Designing a minibinder against DndE

The target is the bacterial DNA sulfur modification protein DndE: MKIPLETIRIGQQGKEQLLKLRRSTGIEHWNVLCRWAFCASIKEKTAPPPFQQKVDGGVEMTWKVFAGDQSEVYAALSWLRSQQDGFPNTVEGAANCFRAHLHRGLRFLASGKKKKSISELVVEWL

The starting design is a 66-residue minibinder: MKKSKIKKRKIIIKFIELYLLIDNFVYLFKKYKHKKGYTPDDEKLLELLEKRKKDYRKEIKKLIKQ

The two are predicted to dock like this:
Amino acid sequence: MKIPLETIRIGQQGKEQLLKLRRSTGIEHWNVLCRWAFCASIKEKTAPPPFQQKVDGGVEMTWKVFAGDQSEVYAALSWLRSQQDGFPNTVEGAANCFRAHLHRGLRFLASGKKKKSISELVVEWL
Amino acid sequence: MKKSKIKKRKIIIKFIELYLLIDNFVYLFKKYKHKKGYTPDDEKLLELLEKRKKDYRKEIKKLIKQ
């Protein structure tokens, strides 16, 4: 399946959530935090609200930077989940699904927890 | 759409979720295994997850080609 978007943009609110997560987890790299955030949202069975916030003043990375060696797998997950969540069966629909899950995932992980170890993140997902 | 197709898609999504959890965990454990708080039990878990990841790699590639 083709990648849903070339450039991932996260606005100021998302950057604040990433900064909080970096402090609480000790994970330095935005792409790693974004992978965990995306997957946390995918684990939630309900469809996310459409993402409609501004993306100015935040963080930007390419799909290649975000996905690393798993580009095809993250793309496939975005496409498959978009059809479960009721997005159009188009590249734009898959991209919007990815954005909605990424931002919901950042909110999920940033809400309420002070510090998470690697083991705690794994247990949450299981 | 048939309920069986919807259930199959959900199962494939769960399988990919598990694969990506393993991949993300392996990455972090390799990156941080020299940090304070890393235990022999964490090392054993890493070895098991590496093996599981290898076992599923072929199946994941097959699933995403279609």

The site is mostly helical. It includes a stretch of the target from Gln70 to Gln84, a helix carrying Val32, Trp36 and Cys39, and the C-terminal residues from Ile118 onward. The binder lays its first helix across these, with smaller contributions from its second. All the complexes here are modeled, and the binding outcomes are predictions drawn from them rather than measurements. Each design is built on, and compared with, the best one so far, which I call the template.

The short version for R9G: likely much worse binding. The binder's Arg9 rests against target Leu80 and Gln83, and with glycine there is no reliable pose to inspect. Glycine removes the whole side chain and also tends to destabilize helices, so either effect could be responsible.

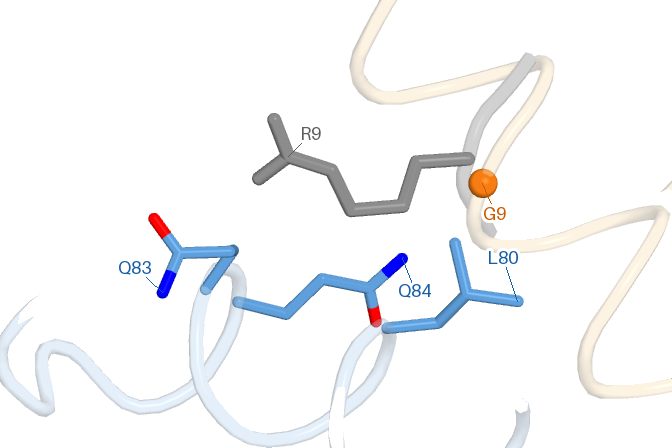
R9G near target Leu80, Gln83 and Gln84, with the old side chain in gray, the new one in orange and target residues in blue. These views use one predicted model apiece and draw its polar contacts as dashes; the discussion ignores those that don't recur across predictions.

Predicted affinity after F25L stands far below that of the template. The binder's Phe25 contacts target Val122, and the leucine variant cannot be placed with confidence. Leucine is still hydrophobic, which suggests that this spot needs the size or flat face of the ring.

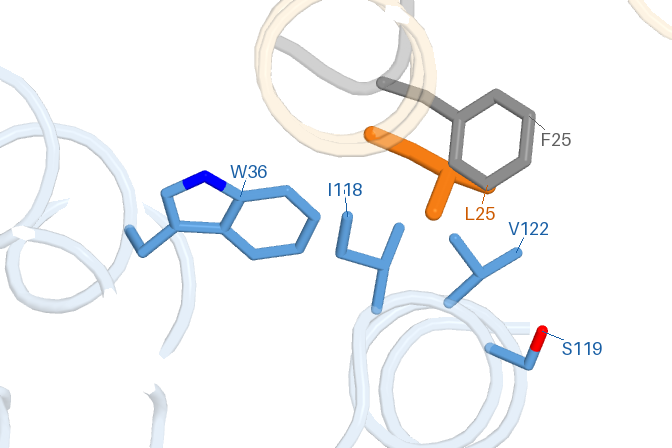
F25L, laid onto the earlier design's pose, with target Trp36, Ile118, Ser119 and Val122.

With L21I, the binder is expected to bind more tightly. Its Leu21 lies against target Trp36 and Trp125, whereas isoleucine meets Trp125 and Leu126. The binder's Phe25 picks up Trp36 and its Glu17 hydrogen-bonds to the backbone of target Lys43, although contacts with target Cys39 and Ile118 drop away. Branching closer to the backbone seems to suit this hydrophobic surface. This design becomes the template.

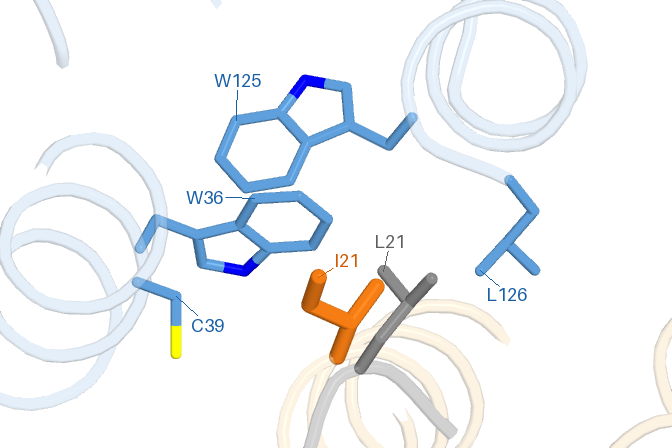
L21I with target Trp36, Cys39, Trp125 and Leu126.

The R9A/F29T/Y32T variant's affinity for the target is estimated to be far lower than the template's, and no dependable pose emerges. The binder's Arg9 had covered target Leu80 and Gln83, its Phe29 had covered Ile118 and Val122, and its Tyr32 had only grazed the loop around target Ile27. Large side chains shrink at both ends of the helix, so I cannot single one out.

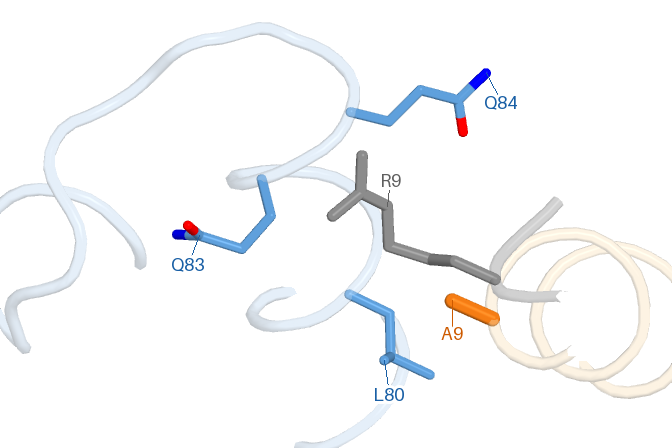
R9A with target Leu80, Gln83 and Gln84.

In the I12T/I13T/Y27E variant, recognition of the target is predicted to be better. The binder's Thr13 gives up isoleucine's contact with target Leu80, keeps Arg81 and Gln84, and adds a hydrogen bond to Gln84. Its Glu27 stays against target Val32, as tyrosine did, and forms a salt bridge with Arg35, while position 12 only brushes Leu80 before and after. The binder's Glu17 also trades target Lys43 for a salt bridge with Arg81. Polar groups plausibly suit these polar neighbors, but the credit belongs to the set, and all three mutations go into the template.

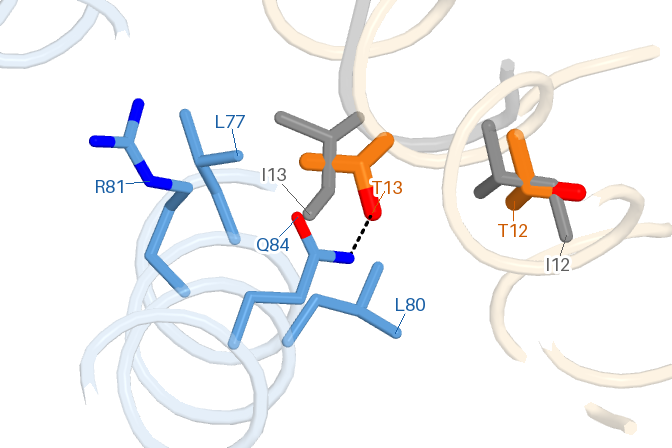
I13T and I12T with target Leu77, Leu80, Arg81 and Gln84.

With K31R/Y32F/I60A in place, the modeled binder engages the target worse than the template does. Its position 31 remains marginal near target His29, and Phe32 meets target Ile118 just as tyrosine did. The visible loss is on the second helix, where Ala60 no longer reaches target Val73. That makes I60A a suspect, though it is not tested alone.

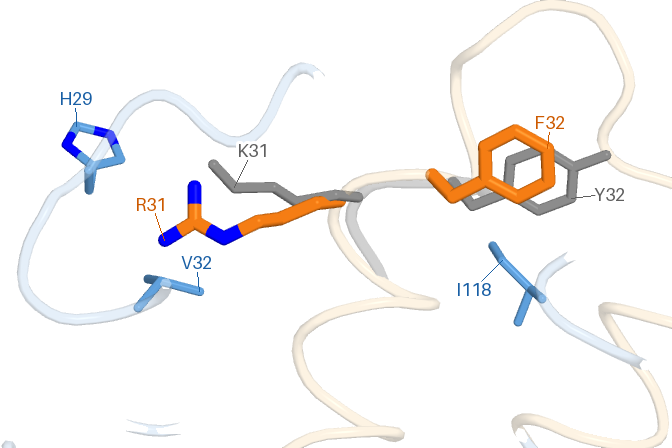
Y32F and K31R with target His29, Val32 and Ile118.

The short version for I21L/D23V/N24G: likely much worse binding. Back as leucine, the binder's position 21 keeps target Trp125 but loses Leu126. Its Val23 still touches target Gln70 but cannot hydrogen-bond as aspartate did, and Gly24 has little left to offer target Trp36. The salt bridge to target Arg81 goes too. Undoing a favorable mutation and putting glycine in mid-helix may both contribute.

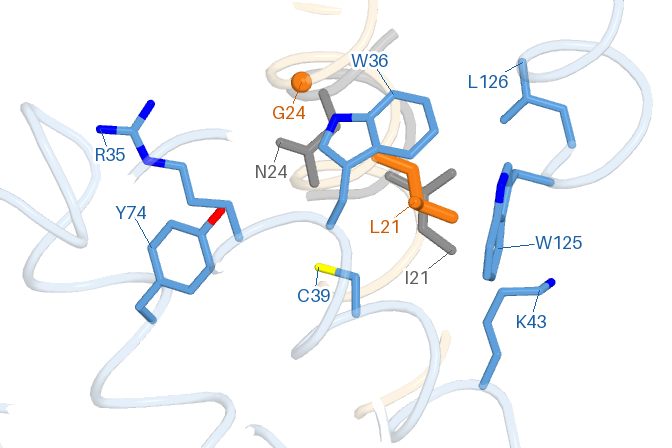
I21L and N24G with target Trp36, Cys39, Trp125, Leu126 and nearby residues.

Computed affinity after K14Q falls far below the template's. The binder's Lys14 only skirts target Lys45, and glutamine makes no lasting contact. Elsewhere the binder's Thr13 loses target Arg81, and its Ile21 and Phe25 lose Leu126. Removing a positive charge near another lysine looks harmless, and the local contacts do not explain so large a drop.

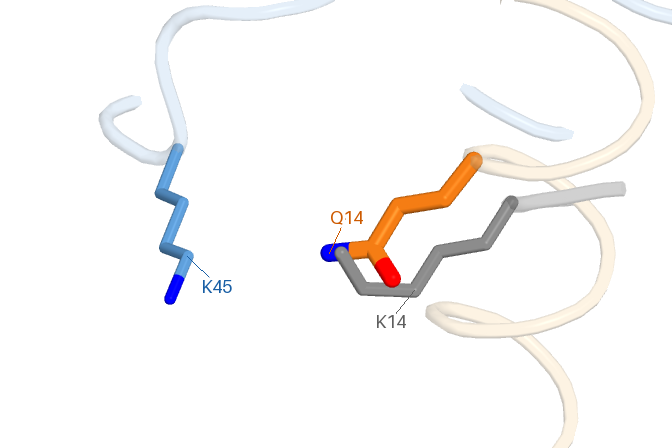
K14Q with target Lys45.

With N24T, tighter binding is expected. The binder's threonine sits against target Trp36 as asparagine did, so the differences lie around it. Its Ile21 trades target Trp125 for Cys39, its Lys31 settles onto His29 and Val32, and its Phe25 leaves Trp36. A more compact, less polar residue may let the helix seat better. N24T is carried forward into the template.

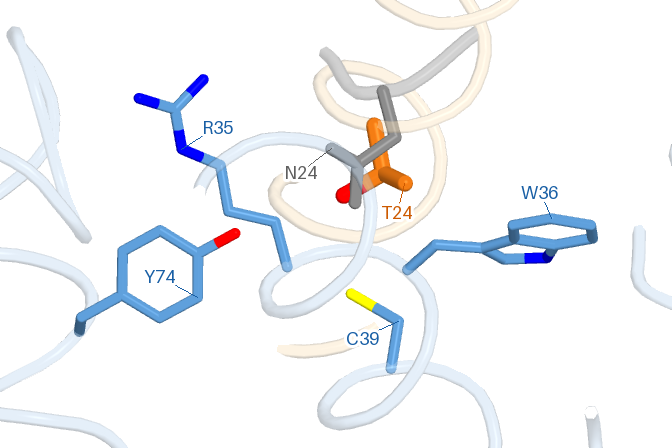
N24T with target Arg35, Trp36, Cys39 and Tyr74.

The K31N variant's affinity is estimated to be lower than the template's. The binder's Lys31 lies across target His29 and Val32, while the shorter asparagine contacts Ile27 instead. Lysine's long aliphatic stem is probably useful here as a packing surface.

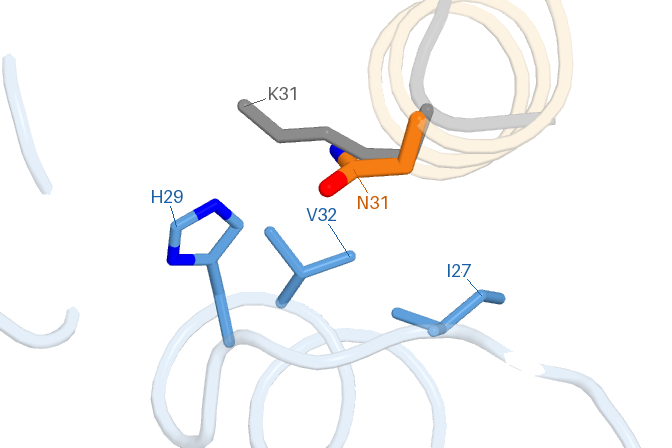
K31N with target Ile27, His29 and Val32.

In the E17I/Y19F/K31N variant, predicted recognition is much poorer. The binder's Ile17 keeps target Ile42 and Leu77 but loses the salt bridge to Arg81. Its Phe19 keeps target Gln70 and Val73 but lacks the hydroxyl that bonded to Gln70. Asn31 hydrogen-bonds to target His29 and loses Val32. K31N is already unfavorable alone, and removing two polar interactions presumably adds to the cost.

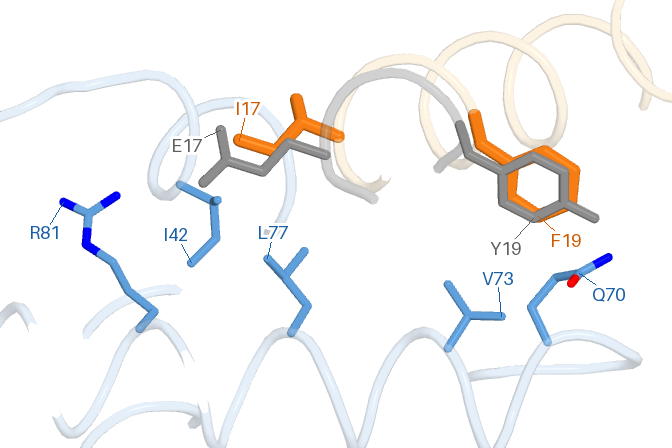
E17I and Y19F with target Ile42, Gln70, Val73, Leu77 and Arg81.

With F25K in place, the target is predicted to be engaged far worse than by the template. By now the binder's Phe25 sits among target Leu121, Val122, Trp125 and Leu126. Lysine reaches the last three and hydrogen-bonds to the Val122 backbone, but it loses Leu121, and the binder's Leu28 and Phe29 both let go of target Ile118. A flexible, charged chain appears to be a poor substitute for a ring in this hydrophobic patch.

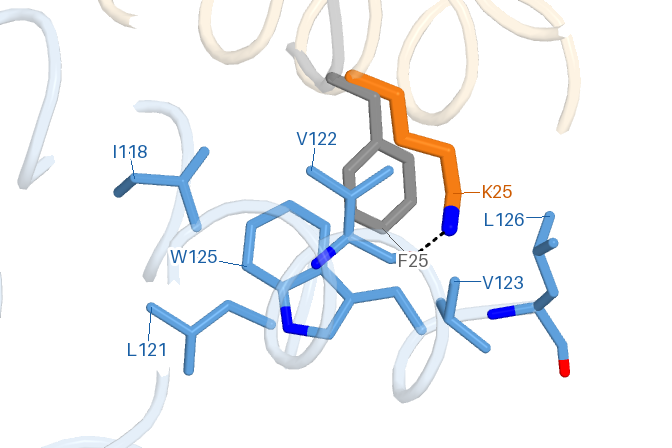
F25K with target Ile118, Leu121, Val122, Trp125 and Leu126.

The short version for F25K/F29M/E50K: again, likely much worse binding. The binder's Lys25 misses target Leu121, and its Met29 keeps Ser119 and Val122 but loses phenylalanine's contact with Ile118. Position 50 makes no sustained contact with either charge. F25K alone gives a large drop, so this says little about the other two mutations.

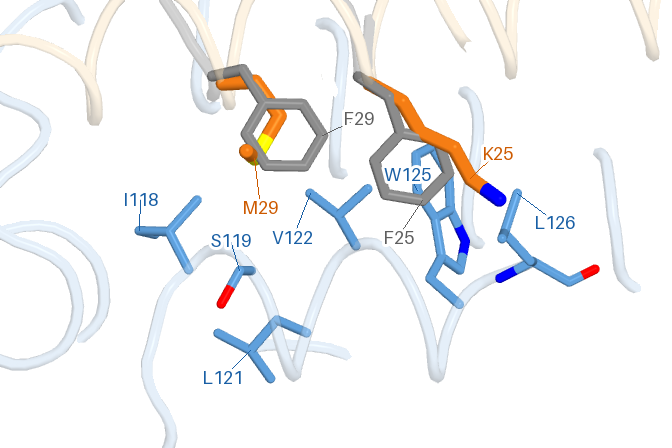
F25K and F29M with target Ile118, Ser119, Leu121, Val122, Trp125 and Leu126.

Modeled affinity after R9N/F25K/K53A stands far below that of the template. The binder's Asn9 loses arginine's contact with target Leu80 and just grazes Gln84. Its Lys25 loses target Leu121 and Leu126 and comes close to the like charge of Lys43, while Ala53 gives up only a glancing contact with Gln70. Here too, F25K could be enough to account for the result.

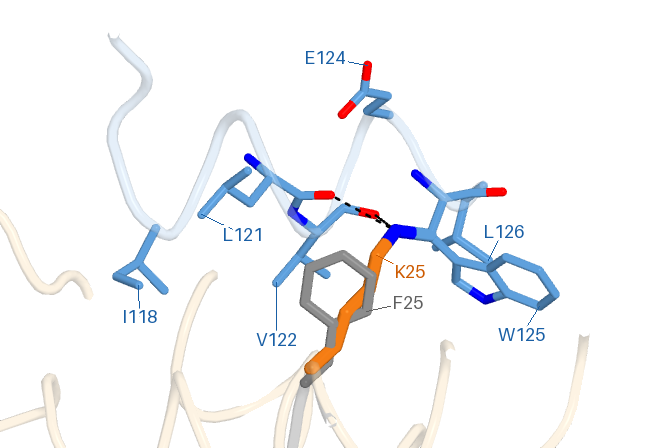
F25K with target Ile118, Leu121, Val122, Trp125 and Leu126.

With T24A, the binder is expected to bind about as tightly as the template. Alanine only brushes target Arg35, Trp36 and Cys39, where threonine rested on Trp36, and the binder's Leu28 and Leu49 gain target Val32 and Val122, respectively. Threonine's earlier advantage may therefore owe more to replacing asparagine with something small than to any contact of its own. The template keeps Thr24.

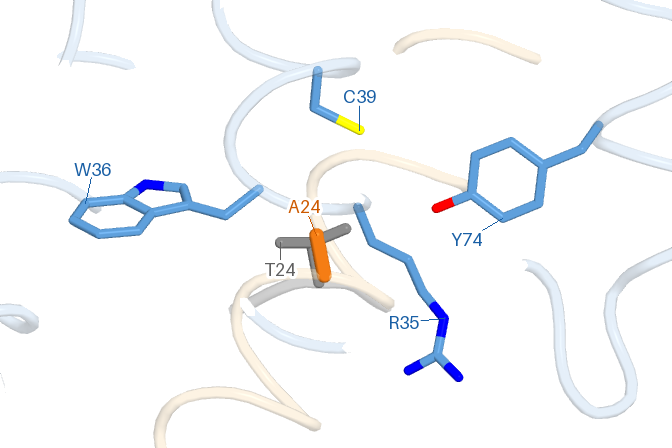
T24A with target Arg35, Trp36, Cys39 and Tyr74.

The E17I variant's affinity is estimated to be lower than the template's. The binder's isoleucine finds plenty to touch in target Cys39, Ile42, Lys43 and Trp125, but it leaves Leu77 and cannot pair with Arg81. The binder's Thr13 and Leu20 also lose Arg81 and Leu77, respectively. I infer that the new hydrophobic contacts do not make up for the salt bridge and the packing around it.

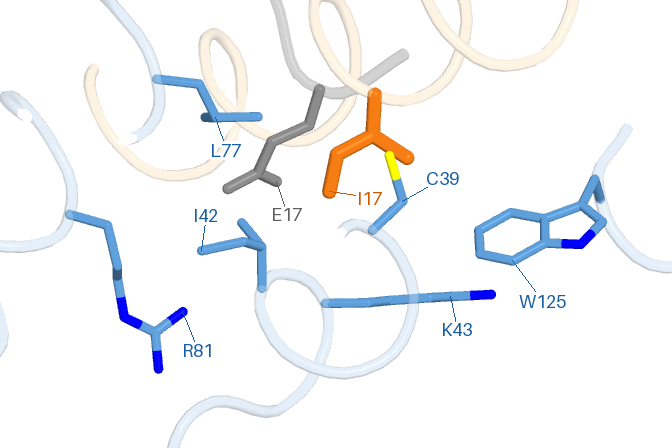
E17I with target Cys39, Ile42, Lys43, Leu77, Arg81 and Trp125.

In the I60V variant, recognition is predicted to be essentially intact. The binder's valine still reaches target Val73, which alanine did not, so a medium-sized branched side chain appears sufficient. With no clear gain, Ile60 stays.

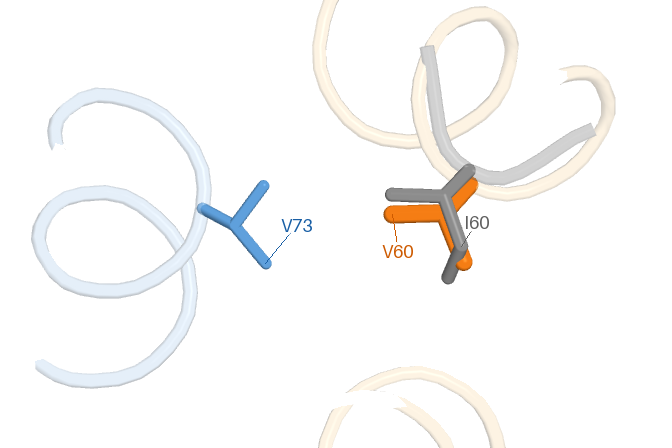
I60V with target Val73.

With D23A/F25K/K31N in place, modeled engagement is worse than the template's. The binder's Ala23 nearly loses aspartate's contact with target Gln70, and its Asn31 keeps Val32 but not His29. Lys25 loses target Leu121 and Trp125 while bonding to the Leu126 backbone. The drop is smaller than for F25K alone, which the contacts do not explain.

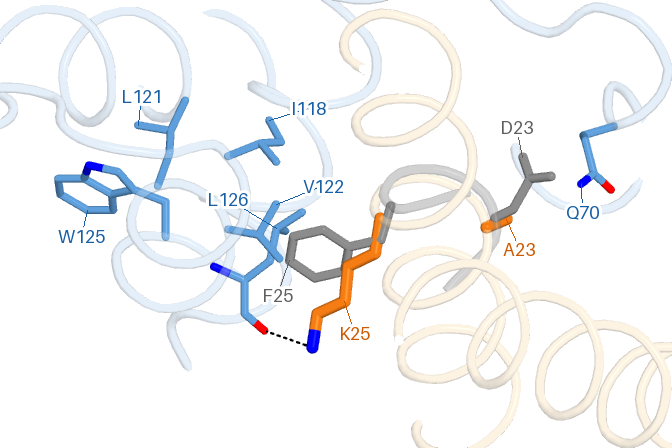
F25K and D23A with target Gln70, Ile118, Leu121, Val122, Trp125 and Leu126.

The short version for Y19E: likely much worse binding, with no trustworthy pose. The binder's Tyr19 lays its ring against target Gln70 and Val73 and hydrogen-bonds to Gln70. Glutamate could accept a hydrogen bond, but it replaces the ring with a charge beside valine, which is probably a poor match.

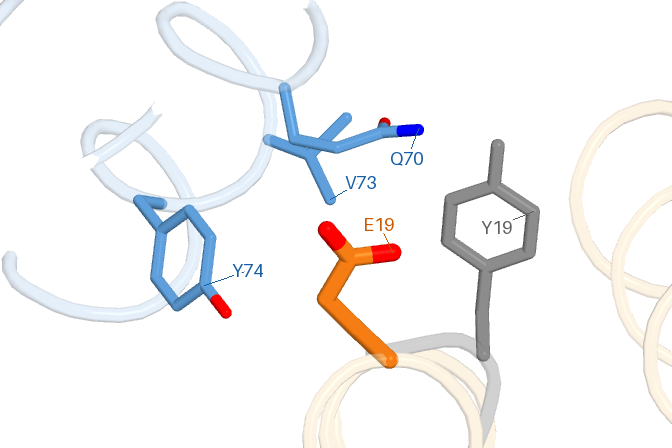
Y19E, laid onto the earlier design's pose, with target Gln70, Val73 and Tyr74.

The best design carries I12T/I13T/L21I/N24T/Y27E, is predicted to bind far better than the start, and has a confidently modeled interface: MKKSKIKKRKITTKFIELYLIIDTFVELFKKYKHKKGYTPDDEKLLELLEKRKKDYRKEIKKLIKQ

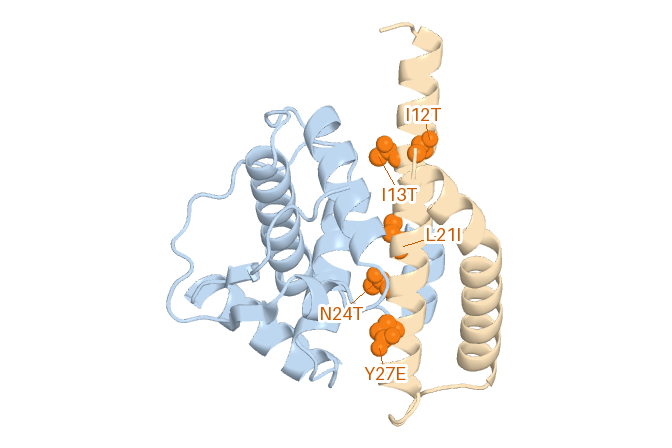
The whole final complex, with the target in pale blue, the binder in pale orange and the side chains that differ from the start as orange spheres.

For this target, the predictions favor a helix with a hydrophobic core of contacts and well-placed polar groups alongside. On the binder, that means phenylalanine at 25 for the target's Leu121, Val122, Trp125 and Leu126 patch, isoleucine at 21, and a small residue, threonine or alanine, at 24. Binder Leu20, Leu28 and Phe29 extend this surface, though none is tested alone. The models also prefer binder Glu17 opposite target Arg81, Tyr19 against Gln70 and Val73, long side chains at 9 and 31, and isoleucine or valine at 60. Binder Thr12, Thr13 and Glu27 are supported only as a group, and their bonds to target Gln84 and Arg35 do not persist in the final model.

The predictions argue against shortening binder Arg9 or Lys31, replacing the rings at 19 and 25, or trading the charge at 17 for hydrophobic bulk. They also favor keeping binder Lys14, for reasons the structure does not make clear.